# Shaping a minibinder for a Bacteroidota protein

The target is a putative nucleotidyltransferase substrate binding domain-containing protein from Bacteroidota.

Target sequence: MNELQDFLDEELKNPMEKFFVFIAKNALQYNPPLTFFNNIRTQTLGKSEVFDIKNAMTPVVDLVRVYALQNRIFKLNTGERLKALQEKGVFSETQFHELMQSYYYLMSLRLKNQASQVIHEKIKPNNYIELKNLTRIEQVTLKEIFKTIENFQAGIKMRFTNNLLG

Starting binder: DDDDDDDEEELKEAYRAVLEAAKKNASPEEFYKAALILEEAKDKYYSHNPSSSSSFPPPPPFSISDLKFLIKYPNQ

Structure prediction before any mutation:
Amino acid sequence: MNELQDFLDEELKNPMEKFFVFIAKNALQYNPPLTFFNNIRTQTLGKSEVFDIKNAMTPVVDLVRVYALQNRIFKLNTGERLKALQEKGVFSETQFHELMQSYYYLMSLRLKNQASQVIHEKIKPNNYIELKNLTRIEQVTLKEIFKTIENFQAGIKMRFTNNLLG
Amino acid sequence: DDDDDDDEEELKEAYRAVLEAAKKNASPEEFYKAALILEEAKDKYYSHNPSSSSSFPPPPPFSISDLKFLIKYPNQ
Repeated sequence: MNELQDFLDEELKNPMEKFFVFIAKNALQYNPPLTFFNNIRTQTLGKSEVFDIKNAMTPVVDLVRVYALQNRIFKLNTGERLKALQEKGVFSETQFHELMQSYYYLMSLRLKNQASQVIHEKIKPNNYIELKNLTRIEQVTLKEIFKTIENFQAGIKMRFTNNLLG
Repeated sequence: DDDDDDDEEELKEAYRAVLEAAKKNASPEEFYKAALILEEAKDKYYSHNPSSSSSFPPPPPFSISDLKFLIKYPNQ
């Protein structure tokens, strides 16, 4: 009559798996702002249709951290983590470049938008991007970046949430 | 409060430099160097004024070390 104790012992002998499940769940909590039809999902803020660019940037950082920790890479910055993951063969060269380009494109857009908020609009900078301020080319680029992030999130979900169903 | 605070004006100039780099379509390396200067100016400004600006600026997901890495390995 130790079936409960055997269950508890099984659950406790894999604390690293539970840790990785937890951080994987955290990395999946923010979704890039895409609609079901692959348009940029916005919300109304005053008179403007905006999206929160943090919802795309945070997943990239968190995804890379999950993979880095799983592979015993203890570098602290996202770029070095990505490079080490590619060097260990965890990410292909293509995956490395897609994530790096996506992340730095998002950073560039956020910085340009915040600089415009401070200099032209004379407001405190925030993470909201007004959709109307993007060219069609910029919107297409963002949609592709958001899809790329979602693909990596699906990979995390498959890799780590199979243990959740157990 | 003195609007001539050197740290605040330095921060505004760093934002202006980022905006100017974007407007002239500067190389990725030049743009990210301006971004690094901005993040350093934010760090300096907020070390002197830690709770005075709740929404300005939000913490970036990138660190200064991430920007230095990008400058060394620029986005092609």

All structures and binding effects here are model predictions, so experiments might show something different.

## Helices 1 and 4

Problem: In round 1, the starting binder is the reference. How does it fare with lysine in place of Tyr15, a helix 1 residue lying against the target's Ala115, Val118 and Ile119?

Solution: The mutation is predicted to be deleterious, and the binder cannot be placed with confidence. A charged side chain probably suits this nonpolar patch poorly.

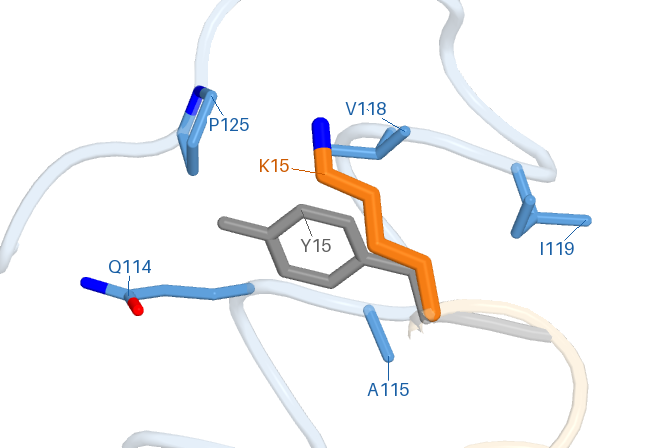
Lysine in place of Tyr15, overlaid on the earlier pose near the target's Ala115, Val118 and Ile119, with the old side chain gray, the new orange and target residues blue. Each close-up shows one of several predicted models, with close polar atoms joined by dashes; some don't hold up in repeat predictions, and the text doesn't count them.

Problem: Round 2 puts valine in place of Leu67 and glutamine in place of Leu70, both in helix 4. The leucines respectively touch the target's Met107 and graze its Tyr104. What follows?

Solution: The variant is inferior by the score, with no reliable pose. Shortening one leucine and making the other polar may weaken a hydrophobic surface, though their effects cannot be separated.

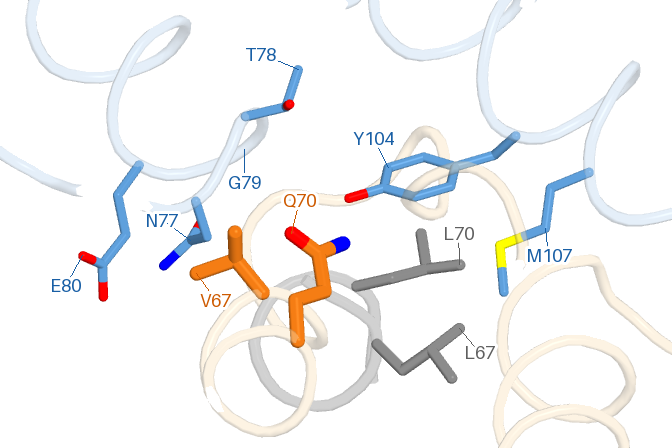
Valine at 67 and glutamine at 70, overlaid on the earlier pose near the target's Tyr104 and Met107.

Problem: Round 3 tries alanine in place of Tyr15 and glutamate in place of Asp66. The tyrosine covers the target's Ala115, Val118 and Ile119, while the helix 4 aspartate touches its Asn77 and Thr78 and hydrogen-bonds to the Thr78 and Gly79 backbone. How does the pair do?

Solution: This is a large predicted gain, and both mutations enter the reference. Ala15 keeps the tyrosine's partners, and the binder's Leu11, Lys12 and Leu38 join the same patch, although a few contacts elsewhere lapse. Glu66 retains the backbone bonds, adds hydrogen bonds to Asn77 and Thr78, and reaches Tyr103 and Met107. Less bulk at 15 and more reach at 66 could both contribute.

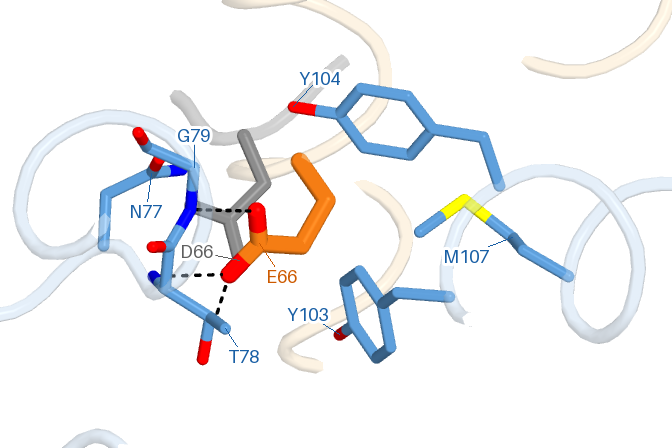
Glutamate in place of Asp66, with the target's Asn77, Thr78, Gly79, Tyr103 and Met107.

Problem: What happens in round 4, with valine in place of Leu19 and aspartate in place of Glu66? The helix 1 leucine spans the target's Ala115, Ser116 and Ile119, and the glutamate makes the network just described.

Solution: Predicted affinity falls. Val19 reaches only Ala115. Asp66 hydrogen-bonds to Asn77, Tyr103 and the Thr78 backbone, but loses Gly79 and Met107. Either side chain, or both, may be too short.

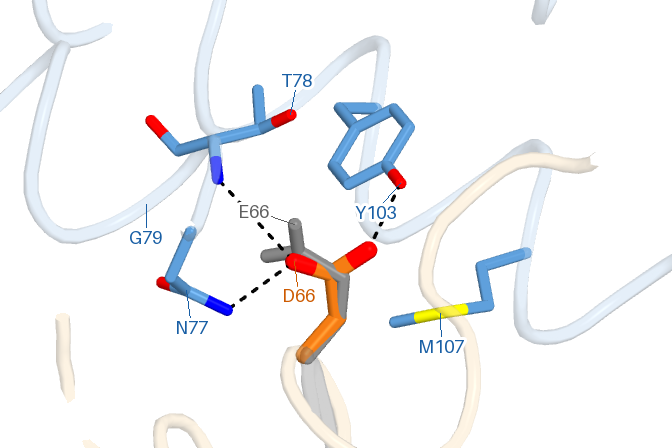
Aspartate in place of Glu66, with the target's Asn77, Thr78, Gly79, Tyr103 and Met107.

## Helix 2 and its surroundings

Problem: Round 5 brings phenylalanine in place of Lys12, which touches the target's Ile119, and tryptophan in place of Tyr46, which rests on its Lys124 and Pro125. What do bigger aromatic groups do here?

Solution: They bring a predicted loss. Phe12 adds Val118 and Trp46 keeps the tyrosine's partners, so the contacts do not explain the result.

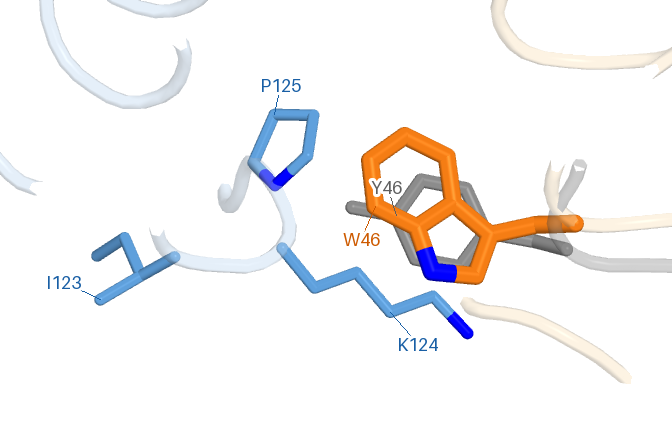
Tryptophan in place of Tyr46, beside the target's Ile123, Lys124 and Pro125.

Problem: The binder's Leu38, in helix 2, touches the target's Ala115. How does round 6 go with phenylalanine in place of Leu38?

Solution: Predicted affinity rises, and the reference takes on Phe38. The ring keeps Ala115 and extends to Gln114 and Val118. This lone mutation probably works by covering more of the target helix with nonpolar surface.

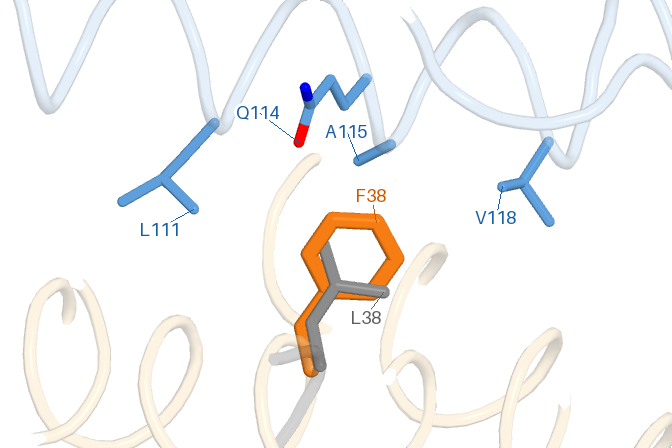
Phenylalanine in place of Leu38, with the target's Leu111, Gln114, Ala115 and Val118.

Problem: Round 7 tests methionine in place of Tyr46. What is the ring's contact with the target's Lys124 and Pro125 worth?

Solution: The mutation is predicted to be neutral, so the reference stands. Met46 has no lasting contact with the target, suggesting that the tyrosine contributes little.

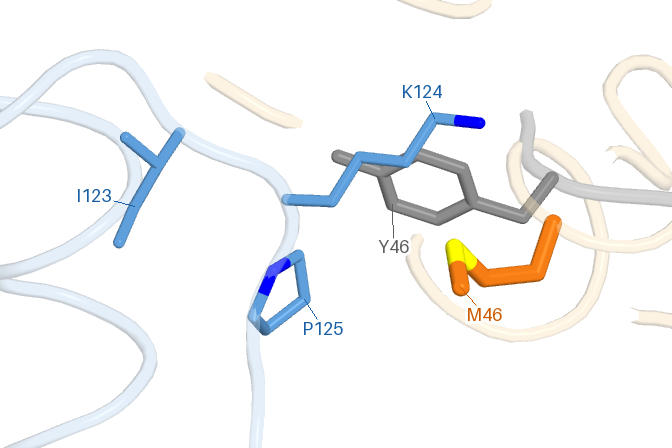
Methionine in place of Tyr46, near the target's Lys124 and Pro125.

Problem: The binder's Lys42 hydrogen-bonds to the target's Gln114 and leans on its Pro125. What does methionine in place of Lys42 do in round 8?

Solution: Predicted affinity holds about level, and lysine stays. Met42 touches both partners without the hydrogen bond, which therefore looks dispensable, or at least replaceable by packing.

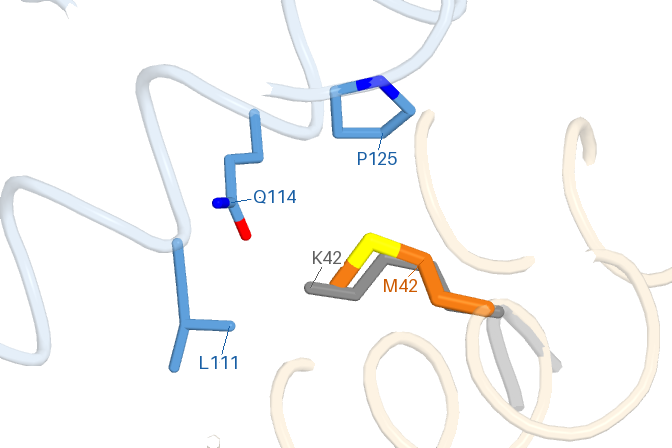
Methionine in place of Lys42, with the target's Leu111, Gln114 and Pro125.

Problem: Round 9 combines histidine in place of Lys42 with alanine in place of Leu67. The lysine meets the target's Gln114 and Pro125, and the leucine now lies against its Met107 and Leu111. What results?

Solution: A large predicted loss follows. His42 keeps only Pro125, Ala67 loses steady contact, and the binder shifts, breaking hydrogen bonds from its Ser65 and Glu66 to the target's Asn77 and Thr78. Since methionine is tolerated at 42, the missing leucine is the likelier cause, though histidine may contribute.

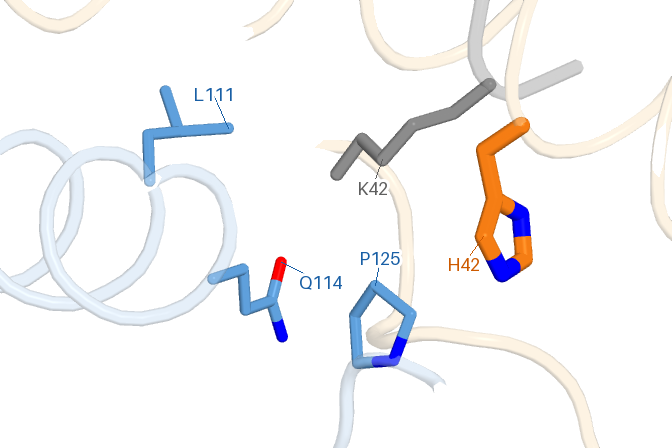
Histidine in place of Lys42, with the target's Leu111, Gln114 and Pro125.

Problem: In round 10, the binder gets glutamine in place of Arg16, which touches the target's Ile119, and leucine in place of Phe31, which meets its Ser108 and Lys112. How does it respond?

Solution: The pair is predicted to be deleterious. Gln16 only brushes Ile119, and Leu31 moves to Tyr104, Met107 and Leu111. The pose shifts, costing the binder's Glu39 a salt bridge to Arg110 and its Glu66 a hydrogen bond to Asn77. The original residues may help keep the helices in register.

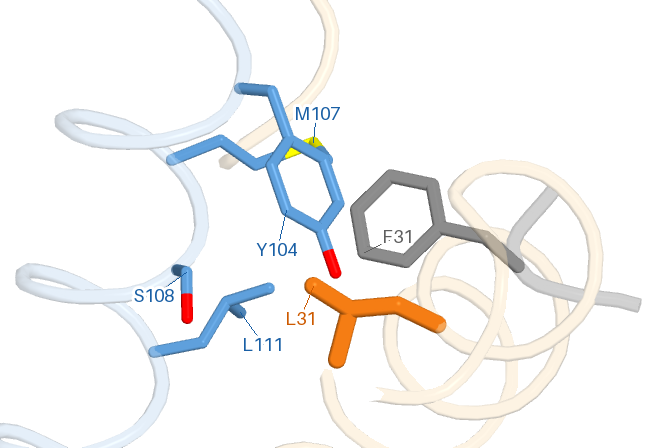
Leucine in place of Phe31, with the old binder overlaid on the new pose near the target's Tyr104, Met107, Ser108 and Leu111.

## The binder's loop and the surface around target Tyr104

Problem: Round 11 introduces arginine in place of Ser63, a loop residue with no stable target contact, and phenylalanine in place of Tyr73, which grazes the target's Lys83. What is their effect?

Solution: The pair is predicted to be neutral and is not kept. Phe73 still only skims Lys83, while Arg63 sits near the like-charged Arg110. Any repulsion may be offset by the binder's Tyr32 gaining hydrogen bonds to Ser108 and the Tyr104 backbone.

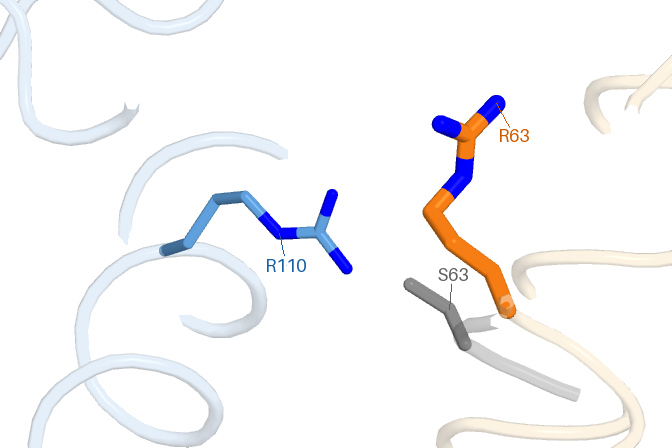
Arginine in place of Ser63, near the target's Arg110.

Problem: The binder's Tyr32 now only lightly touches the target's Tyr104 and Ser108, and its Pro74 has no steady partner. What comes of round 12, with phenylalanine in place of Tyr32 and leucine in place of Pro74?

Solution: This variant is superior by the score and becomes the reference, with both mutations. Phe32 settles against Tyr104, Met107 and Ser108, while Leu74 just brushes Tyr104. Along helix 4, Glu66 gains a hydrogen bond to Tyr103, Phe69 meets Met100 and Tyr73 meets Phe96. Dropping the hydroxyl may seat the ring better, and removing proline may steady the helix.

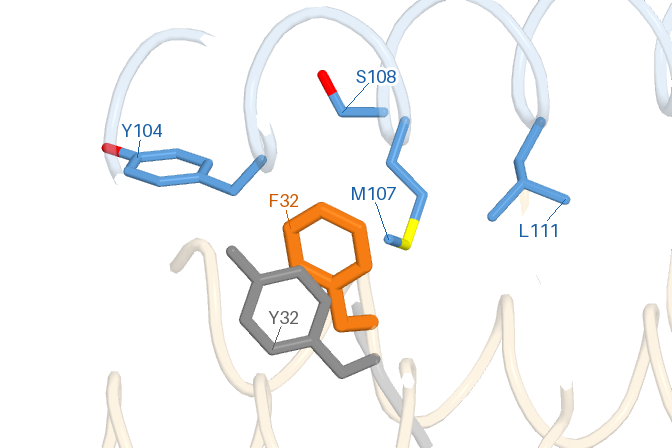
Phenylalanine in place of Tyr32, with the target's Tyr104, Met107, Ser108 and Leu111.

Problem: Round 13 uses asparagine in place of Phe32 and isoleucine in place of Leu70. Both original residues lie against the target's Tyr104 and Met107, and the ring also meets its Ser108. Which way does the prediction move?

Solution: Predicted affinity falls. Asn32 hydrogen-bonds to Tyr104 but gives up the other partners. Ile70 holds no lasting contact, and the binder's Leu67 loses Met107 and Leu111. The new bond apparently cannot repay the lost hydrophobic packing.

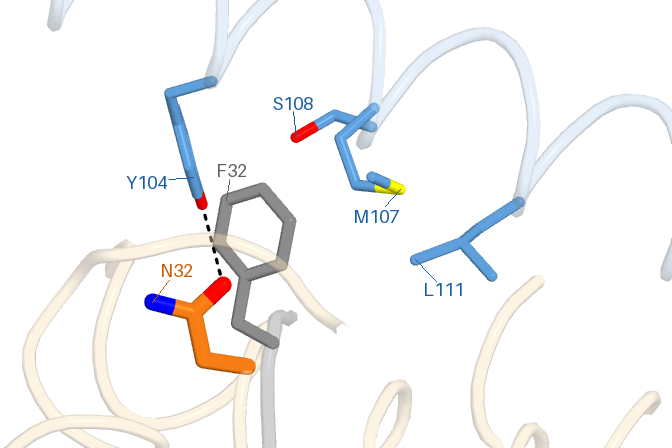
Asparagine in place of Phe32, with the target's Tyr104, Met107, Ser108 and Leu111.

Problem: What about round 14, with tyrosine in place of Phe56 and valine in place of Leu67? The loop phenylalanine has no regular partner, whereas the leucine touches the target's Met107 and Leu111.

Solution: The result is a predicted loss. Tyr56 finds Lys124, but Val67 has no steady contact, and the binder's Ser65 loses its backbone hydrogen bond to Asn77. As in earlier rounds, a shorter residue at 67 is the suspect.

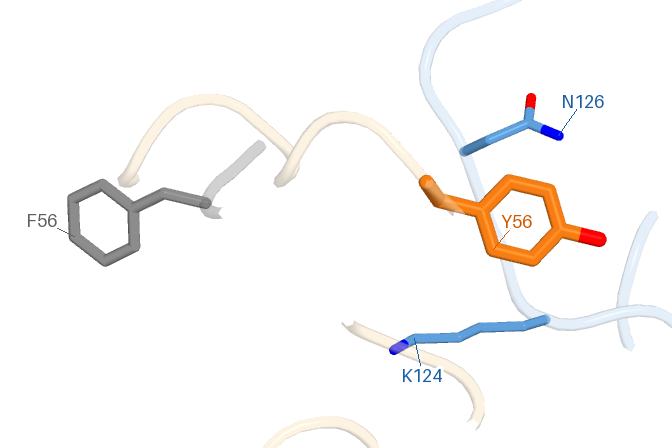
Tyrosine in place of Phe56, with the old binder overlaid on the new pose near the target's Lys124 and Asn126.

Problem: Round 15 pairs leucine in place of Lys12, which touches the target's Ile119, with tyrosine in place of Phe56, which lacks a steady partner. How do they compare with the reference?

Solution: Predicted affinity is essentially unchanged, and neither is adopted. Leu12 keeps Ile119, and Tyr56 finds no stable contact. The tyrosine thus seems harmless, strengthening the case against Val67 in round 14.

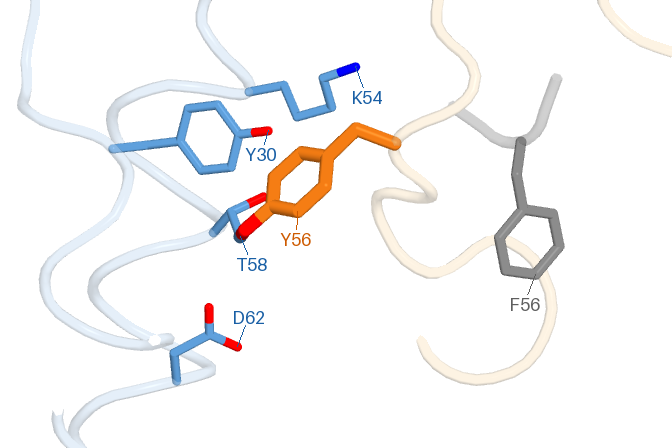
Tyrosine in place of Phe56, with the old binder overlaid on the new pose and the target's Tyr30, Lys54, Thr58 and Asp62 drawn.

## The whole interface

The best design comes from round 12 and carries Ala15, Phe32, Phe38, Glu66 and Leu74. It is far superior to the start by the score, and its interface is predicted with confidence.

Final binder: DDDDDDDEEELKEAARAVLEAAKKNASPEEFFKAALIFEEAKDKYYSHNPSSSSSFPPPPPFSISELKFLIKYLNQ

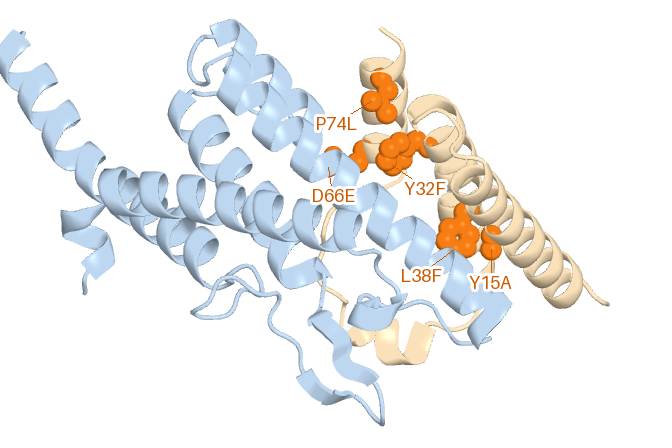
The final complex, with the target pale blue, the binder pale orange and side chains that differ from the start as orange spheres.

The predictions favor nonpolar coverage of the target helix running from Tyr104 to Ile119. Around its Ala115, Val118 and Ile119, they favor a small residue at binder position 15, leucine at 19 and phenylalanine at 38. From its Tyr104 to Lys112, they favor phenylalanines at 31 and 32 and leucines at 67 and 70. At the polar site around its Asn77, Thr78 and Tyr103, glutamate at 66 offers reach and hydrogen bonds. Of these preferences, only Phe38 is tested alone.

Binder positions 12, 42, 46 and 56 tolerate some change, though larger aromatics at 12 and 46 together fare poorly. The predictions argue against lysine at 15, a small polar residue at 32, and shortening the leucines at the interface, above all Leu67.